# Designing a minibinder against a HigA family antidote protein

The target is the addiction module antidote protein of the HigA family.

Target sequence: MVMFKPPHPGSLIAEYLEDNDISMRSLAKQLGVSAASLSKVSGGKASVSPEMALRLEAGLGISARLWLSMQAACDLHKARENTDVSGVPLHPGLVTSQGSDGTA

Starting binder sequence: SNRKRLIAEFDPATGIRRATYIGPDGSRTSLAINVPLSEFLPVVKSVMRPHVSREDRNRAARIVREAMERGATFVEVEIR

The two are predicted to dock like this:
């Protein structure tokens, strides 16, 4: 079985800080957020909200869309581990007229 | 295979780039995203965390950057 795991958005923060020799505290100050709040996001303990994504875009130059896409990938991955959809068929109204075994 | 690899891909028709790290146990960390190359390179490094050293992450990202700047749409980097 191949295990797919998306990277945390926090890992992208860590790469940027390392690449530019910027401390977590300095980034938090630049973004106008507490160091505790940013640290939780960086460590994967809090989600990247749309508001945080906009602050990261303004402060780091990395698009809010990228931040939110990474967060969505993590959320979906976790949801797939915790959600059984095997009993959820395609809605009958979306089945084409080729549902020939039906009595329509 | 126990080889550690980074695979970077670009689909010019959609603009989608994908970074995939394959670990020695066959585990995969992957993200596909429509972003420019400059925003993609930190993603390349992030999929290799925490398993790959900073030096090797930077080397792999540099190889990907240089290849894609020359028009490559598929890059495979062996990680040691």
């Amino acid at each position: 079985m191949v295990m797919f795991k998306p990277p945390h958005p926090g890992s992208l923060i860590a790469e940027y800080l390392e690449d530019n020799d910027i401390s977590m505290r300095s980034l938090a100050k630049q973004l106008g957020v507490s160091a505790a709040s940013l640290s939780k996001v960086s460590g994967g303990k809090a989600s990247v909200s749309p508001e945080m994504a906009l602050r990261l875009e303004a402060g780091l130059g990395i698009s809010a869309r990228l931040w939110l896409s990474m967060q969505a990938a993590c959320d979906l991955h976790k949801a797939r581990e915790n959600t059984d959809v095997s009993g959820v068929p395609l809605h009958p109204g979306l089945v084409t007229s080729q549902g020939s075994d039906g009595t329509a | 295979s126990n080889r550690k690899r980074l695979i970077a891909e670009f689909d010019p028709a959609t603009g989608i780039r994908r970074a995939t790290y394959i670990g020695p146990d066959g585990s995969r960390t992957s993200l596909a995203i429509n972003v420019p190359l400059s925003e993609f390179l930190p993603v390349v490094k992030s999929v290799m965390r925490p398993h790959v050293s900073r030096e090797d992450r930077n080397r792999a990202a540099r190889i990907v950057r240089e290849a894609m700047e020359r028009g490559a749409t598929f890059v495979e980097v062996e990680i040691r």

Every structure and binding effect described here is predicted by computation rather than measured.

## The binder's third strand and its neighbours

Our first trial makes the binder mutations L31R/R57M, and the pair is predicted to be very harmful. In the starting design, Leu31 on the third strand rests against the target's Pro7 and Met70, while Arg57 on the second helix forms salt bridges with the target's Glu15 and Glu18. The variant cannot be placed reliably. Putting a charge on a nonpolar patch and removing one beside an acidic patch could both hurt. The starting design remains the incumbent, our best so far.

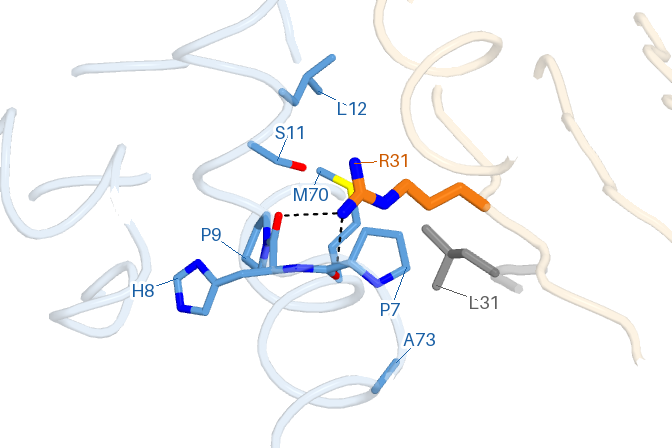
L31R near the target's Pro7, Met70 and Ala73, with the old side chain gray, the new one orange and target residues blue. Each close-up shows one of several predicted models, with close polar atoms joined by dashes; some don't hold up in repeat predictions, and the text doesn't count them.

Trial 2, R28D/V35A, is predicted to be harmless. Position 28 on the strand keeps touching the target's Phe4 but gives up Val2 and its backbone hydrogen bonds to Met3 and Lys5. In the following loop, Ala35 loses valine's contact with the target's Leu66. The binder's Thr20 picks up the target's Phe4, perhaps compensating. A tie leaves the incumbent in place.

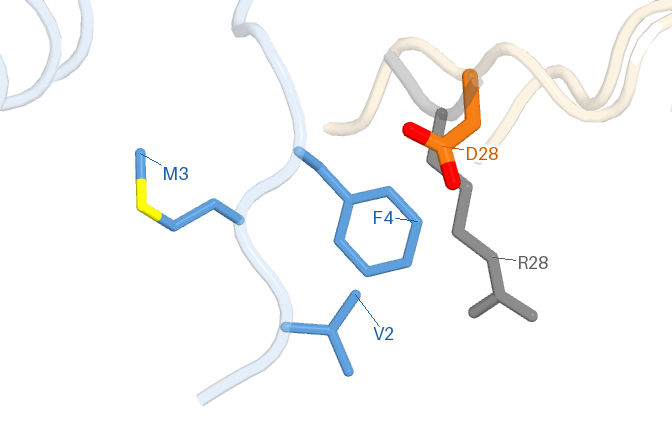
R28D beside the target's Val2, Met3 and Phe4.

Next comes S27E/R28A/R49Q, again harmless in the prediction. Position 27 had little contact to lose, and Ala28 still meets the target's Phe4 and Lys5. On the first helix, Gln49 trades arginine's packing and its salt bridges with the target's Glu15 and Glu18 for a hydrogen bond to Glu15. Neither arginine seems essential here.

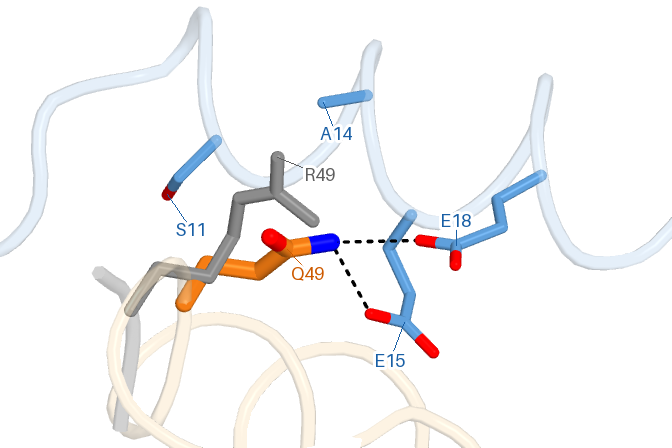
R49Q with the target's Ser11, Ala14, Glu15 and Glu18.

## The first helix and the adjoining strand

For N34S/E39D, the predicted effect is neutral. The binder's Asn34 only grazed the target's Arg65. Glu39, on the first helix, hydrogen-bonded to the backbone and side chain of the target's Ser63, and the shorter Asp39 loses those bonds. It does keep the negative charge, which may matter more.

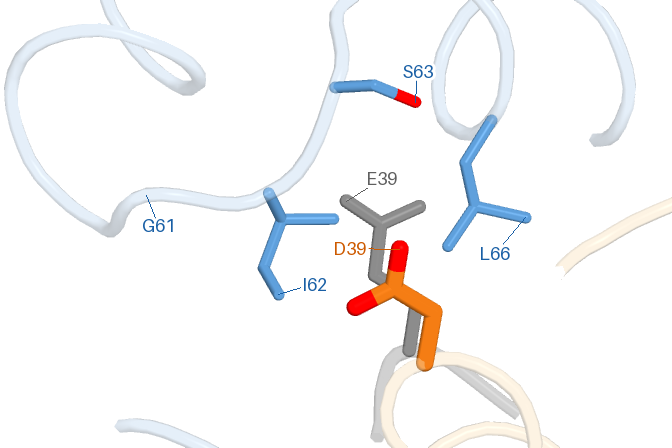
E39D among the target's Gly61, Ile62, Ser63 and Leu66.

Trial 5 combines S30E/E39D/S46V and is predicted to do great harm. No dependable binding arrangement emerges. Since Asp39 was just tolerated, suspicion falls on the other mutations. The binder's Ser30 shared a backbone hydrogen bond with the target's Lys5, and Ser46 sat against the target's Ser11 and Leu12, where a branched valine may be too bulky.

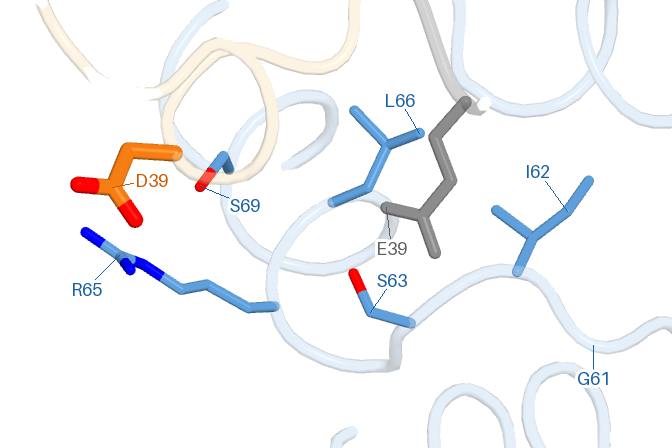
E39D laid onto the incumbent's pose, near the target's Ile62, Ser63, Arg65 and Leu66.

What about L31V/N34Q/V47W? It is predicted to be harmless. The smaller Val31 lets go of the target's Pro7 and Met70, Gln34 makes no lasting contact, and Trp47 touches the target's Pro7 as valine did. The strand also loses its backbone bonds to the target's Lys5. Although the binder's Glu39 gains contact with the target's Leu66, the contacts hardly explain why these losses cost so little.

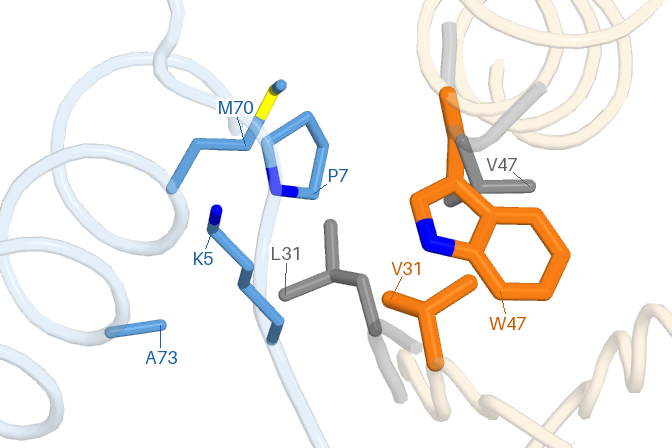
L31V/V47W around the target's Lys5, Pro7, Met70 and Ala73.

Trial 7, E39L/R49S, comes out as harmful in the prediction. The variant's placement is uncertain, so we reason from what is removed. Leucine's side chain cannot hydrogen-bond to the target's Ser63, and serine cannot form salt bridges with the target's Glu15 and Glu18.

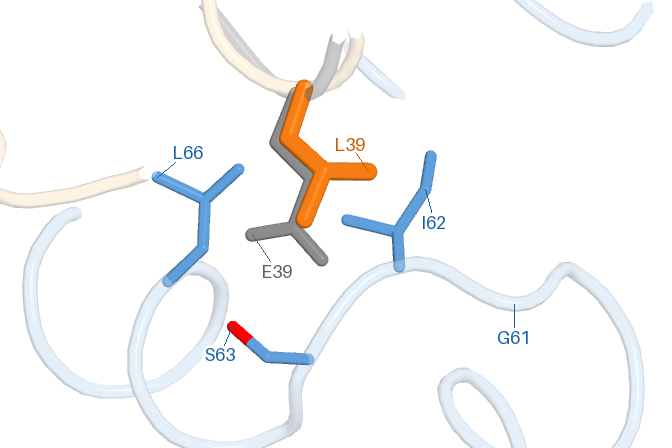
E39L superimposed on the incumbent's pose, with the target's Gly61, Ile62, Ser63 and Leu66.

The related E39I/R49S is also predicted to be harmful. This time we can see Ile39 merely brushing the target's Tyr16 and Ser49 holding nothing steadily. The binder's Val43 loses the target's Leu66, and its Lys45 loses a salt bridge to the target's Glu15. Aspartate at 39 and glutamine at 49 were tolerated separately, so these more drastic replacements may remove too much, though we cannot divide the blame.

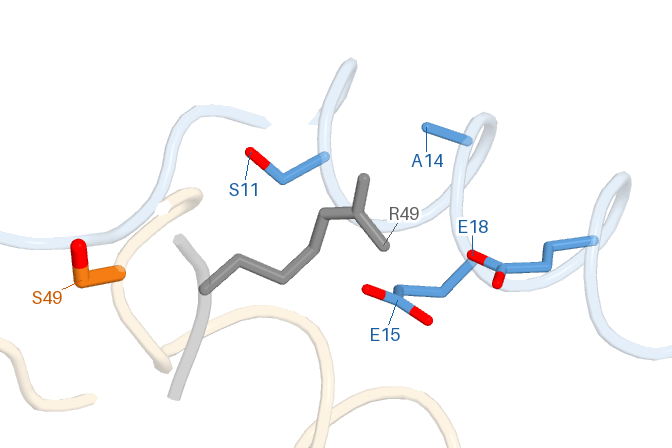
R49S facing the target's Ser11, Ala14, Glu15 and Glu18.

Back on the strand, S27Y/I33F is predicted to be harmful. Tyr27 gains contact with the target's Phe4 and a hydrogen bond to its Lys5 backbone, while Phe33 keeps isoleucine's target partners, Leu66 and Ser69. However, the binder's Arg28 and Ser30 lose their backbone bonds to that lysine. The larger rings may displace the strand, but trial 6 shed the same bonds harmlessly, so the explanation is incomplete.

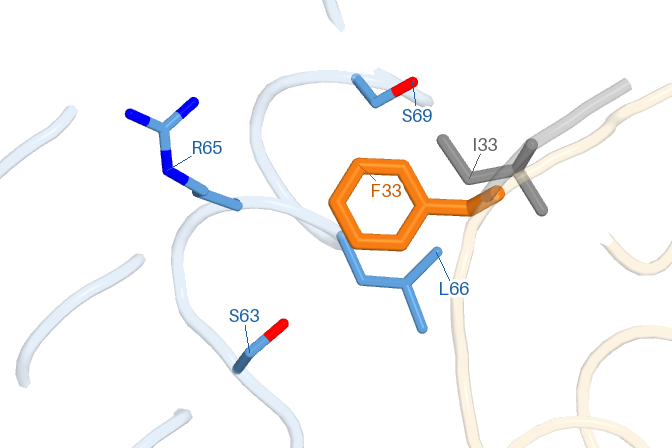
I33F next to the target's Ser63, Arg65, Leu66 and Ser69.

## The middle of the first helix and nearby positions

Trial 10 introduces P42L/P50E, predicted to be very helpful. The binder's Pro42 only skimmed the target's Leu12 and Glu15, whereas Leu42 settles against both and reaches Ile62. In the loop after the helix, Glu50 forms a new salt bridge with the target's Lys5. Leucine plausibly fills spare room, and removing a proline may steady the helix, but neither mutation is tested alone. Both are carried forward in the new incumbent.

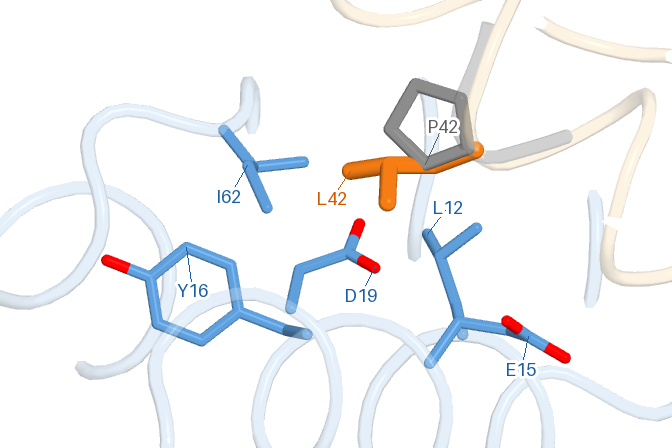
P42L with the target's Leu12, Glu15, Tyr16, Asp19 and Ile62.

On that background, R28M/V43Q is predicted to be harmful. Met28 keeps the same target partners, Phe4 and Lys5, that alanine kept harmlessly. That points toward position 43, where valine lay against the target's Leu66 and glutamine makes only glancing contact with Leu12 and Leu66. A polar amide probably suits these leucines poorly.

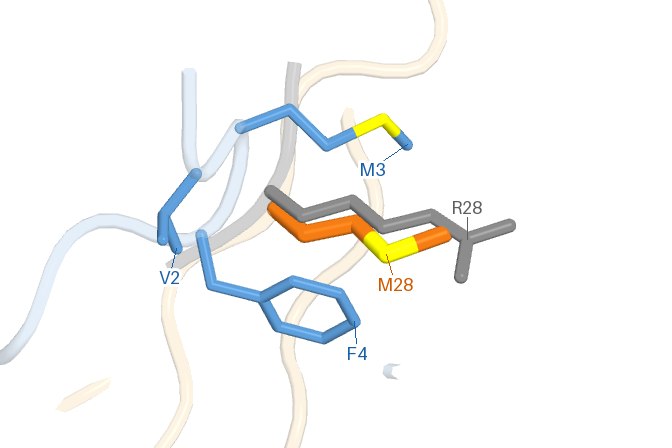
R28M alongside the target's Val2, Met3 and Phe4.

With E39V/L42N/V43M, the predicted harm is large. Val39 abandons the bonds to the target's Ser63 and the packing against Ile62 and Leu66. Asn42 only skims the surface that leucine covered, and Met43 loses the target's Leu66. This whole stretch of binder helix seems to loosen its hold.

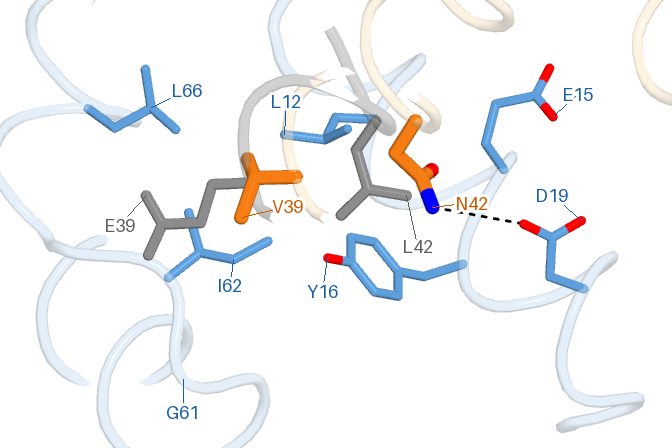
E39V/L42N near the target's Leu12, Glu15, Tyr16, Ile62 and Leu66.

## Around the target's Pro7, Met70 and Ile62

Trial 13, L31F/S46A/R65K, is predicted to be very helpful. Phe31 keeps the target's Pro7 and Met70 and extends to Ser69 and Ala73, suggesting that the ring covers this largely nonpolar patch more fully. Ala46 exchanges a hydrogen bond to the target's Ser11 for packing against it, and still touches Pro7. The binder's position 65 has no stable contact before or after.

Elsewhere, the binder's Val43 gains the target's Met70, while Leu42 loses the target's Leu12 and Glu50 loses its salt bridge. Phe31 is an attractive explanation for the gain, though it is not isolated. All three mutations enter the incumbent.

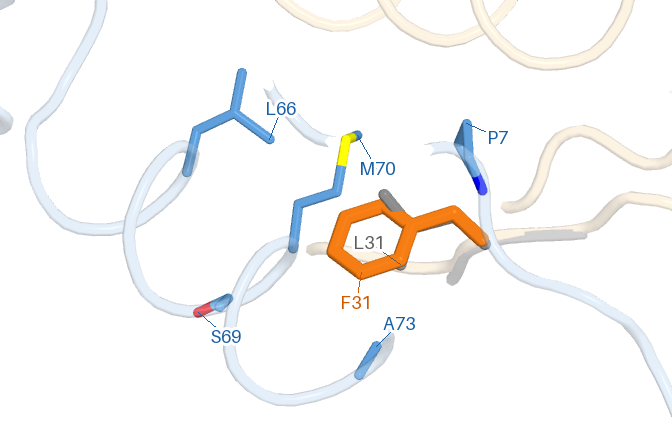
L31F against the target's Pro7, Leu66, Ser69, Met70 and Ala73.

Now take F31N/E39K/L42G, which the prediction finds very harmful. No trustworthy complex results, and each mutation offers a possible reason. Asparagine removes the ring from the target's Pro7 and Met70, lysine reverses the charge beside its Ser63, and glycine leaves no side chain to meet its Glu15 and Ile62.

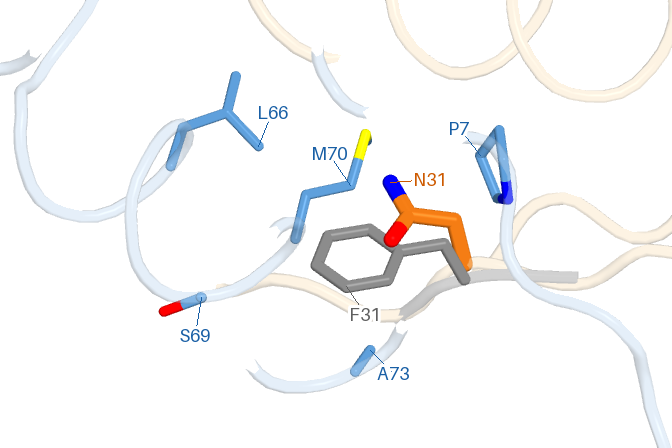
F31N laid onto the incumbent's pose, by the target's Pro7, Ser69, Met70 and Ala73.

E39R/V47I is likewise predicted to be very harmful. Arg39 still touches the target's Ile62 but bonds to the Gly61 backbone instead of Ser63. The binder's Leu42 and Ala46 lose the target's Ile62 and Pro7, respectively. Ile47 keeps its own contact with that proline, and even tryptophan was tolerated there, so the charge reversal at 39 is the likelier cause.

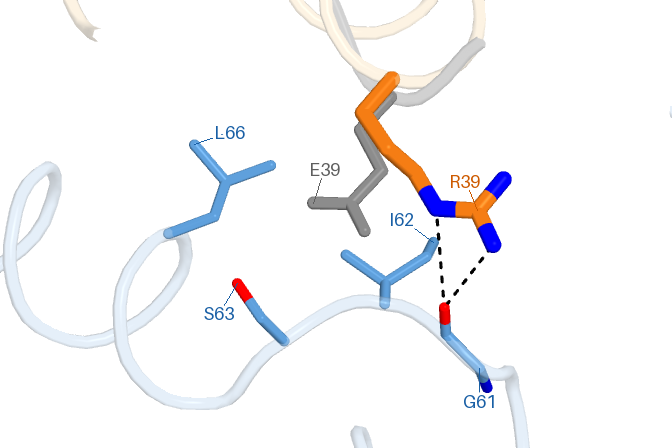
E39R beside the target's Gly61, Ile62, Ser63 and Leu66.

## The second strand and second helix

Trial 16 makes R18M/R57K, predicted to be harmless. On the binder's second strand, Met18 exchanges a faint contact with the target's Met1 for packing against Phe4. Lys57 preserves the salt bridges to the target's Glu15 and Glu18, suggesting that either positive side chain serves. The incumbent stays.

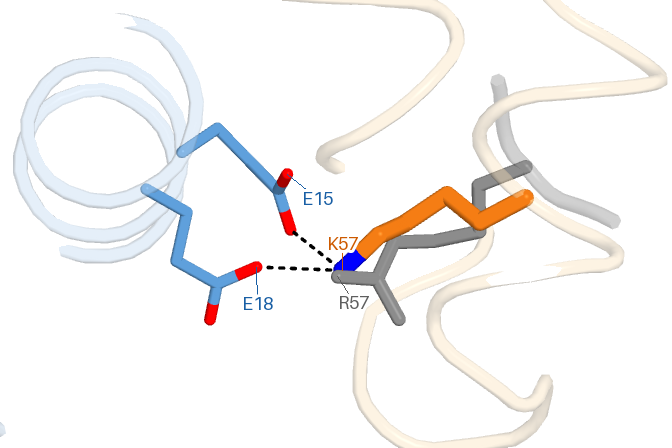
R57K opposite the target's Glu15 and Glu18.

## The interface as a whole

The best design comes from trial 13. It carries L31F/P42L/S46A/P50E/R65K and is predicted to be far better than the start.

Final sequence: SNRKRLIAEFDPATGIRRATYIGPDGSRTSFAINVPLSEFLLVVKAVMREHVSREDRNRAARIVKEAMERGATFVEVEIR

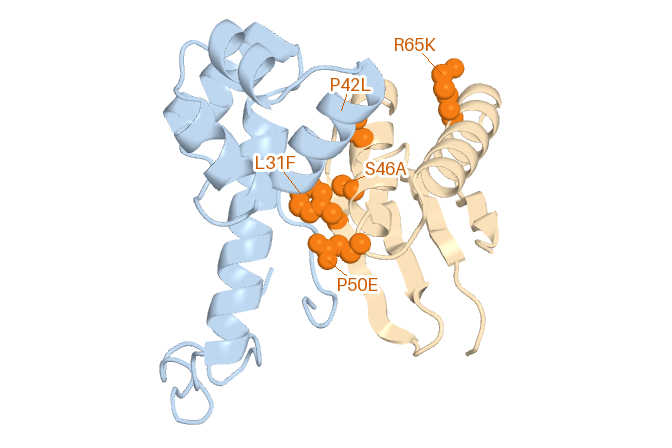
The whole final complex, with the target pale blue, the binder pale orange and side chains that differ from the start as orange spheres.

So what does this target want? The predictions favor a well-filled nonpolar centre. That means phenylalanine at binder position 31 over the target's Pro7, Met70 and Ala73, leucine at 42 against its Glu15 and Ile62, valine at 43 against its Leu66 and Met70, and a small residue such as alanine at 46. Because the mutations came in groups, these individual preferences are inferences.

Around that centre, the predictions favor an acidic residue at binder position 39, near the target's Ser63. Positive side chains at 45, 49, 54 and 57 complement the target's Glu15, Glu18 and Asp19, although glutamine is tolerated at 49. The third strand pairs with the target's backbone at Lys5, and binder positions 28, 34, 35 and 47 appear forgiving.

The predictions disfavor designs with a positive or nonpolar residue at 39, polar residues at 31, 42 or 43, glycine at 42, or valine at 46. They also disfavor adding aromatic rings at 27 and 33 together.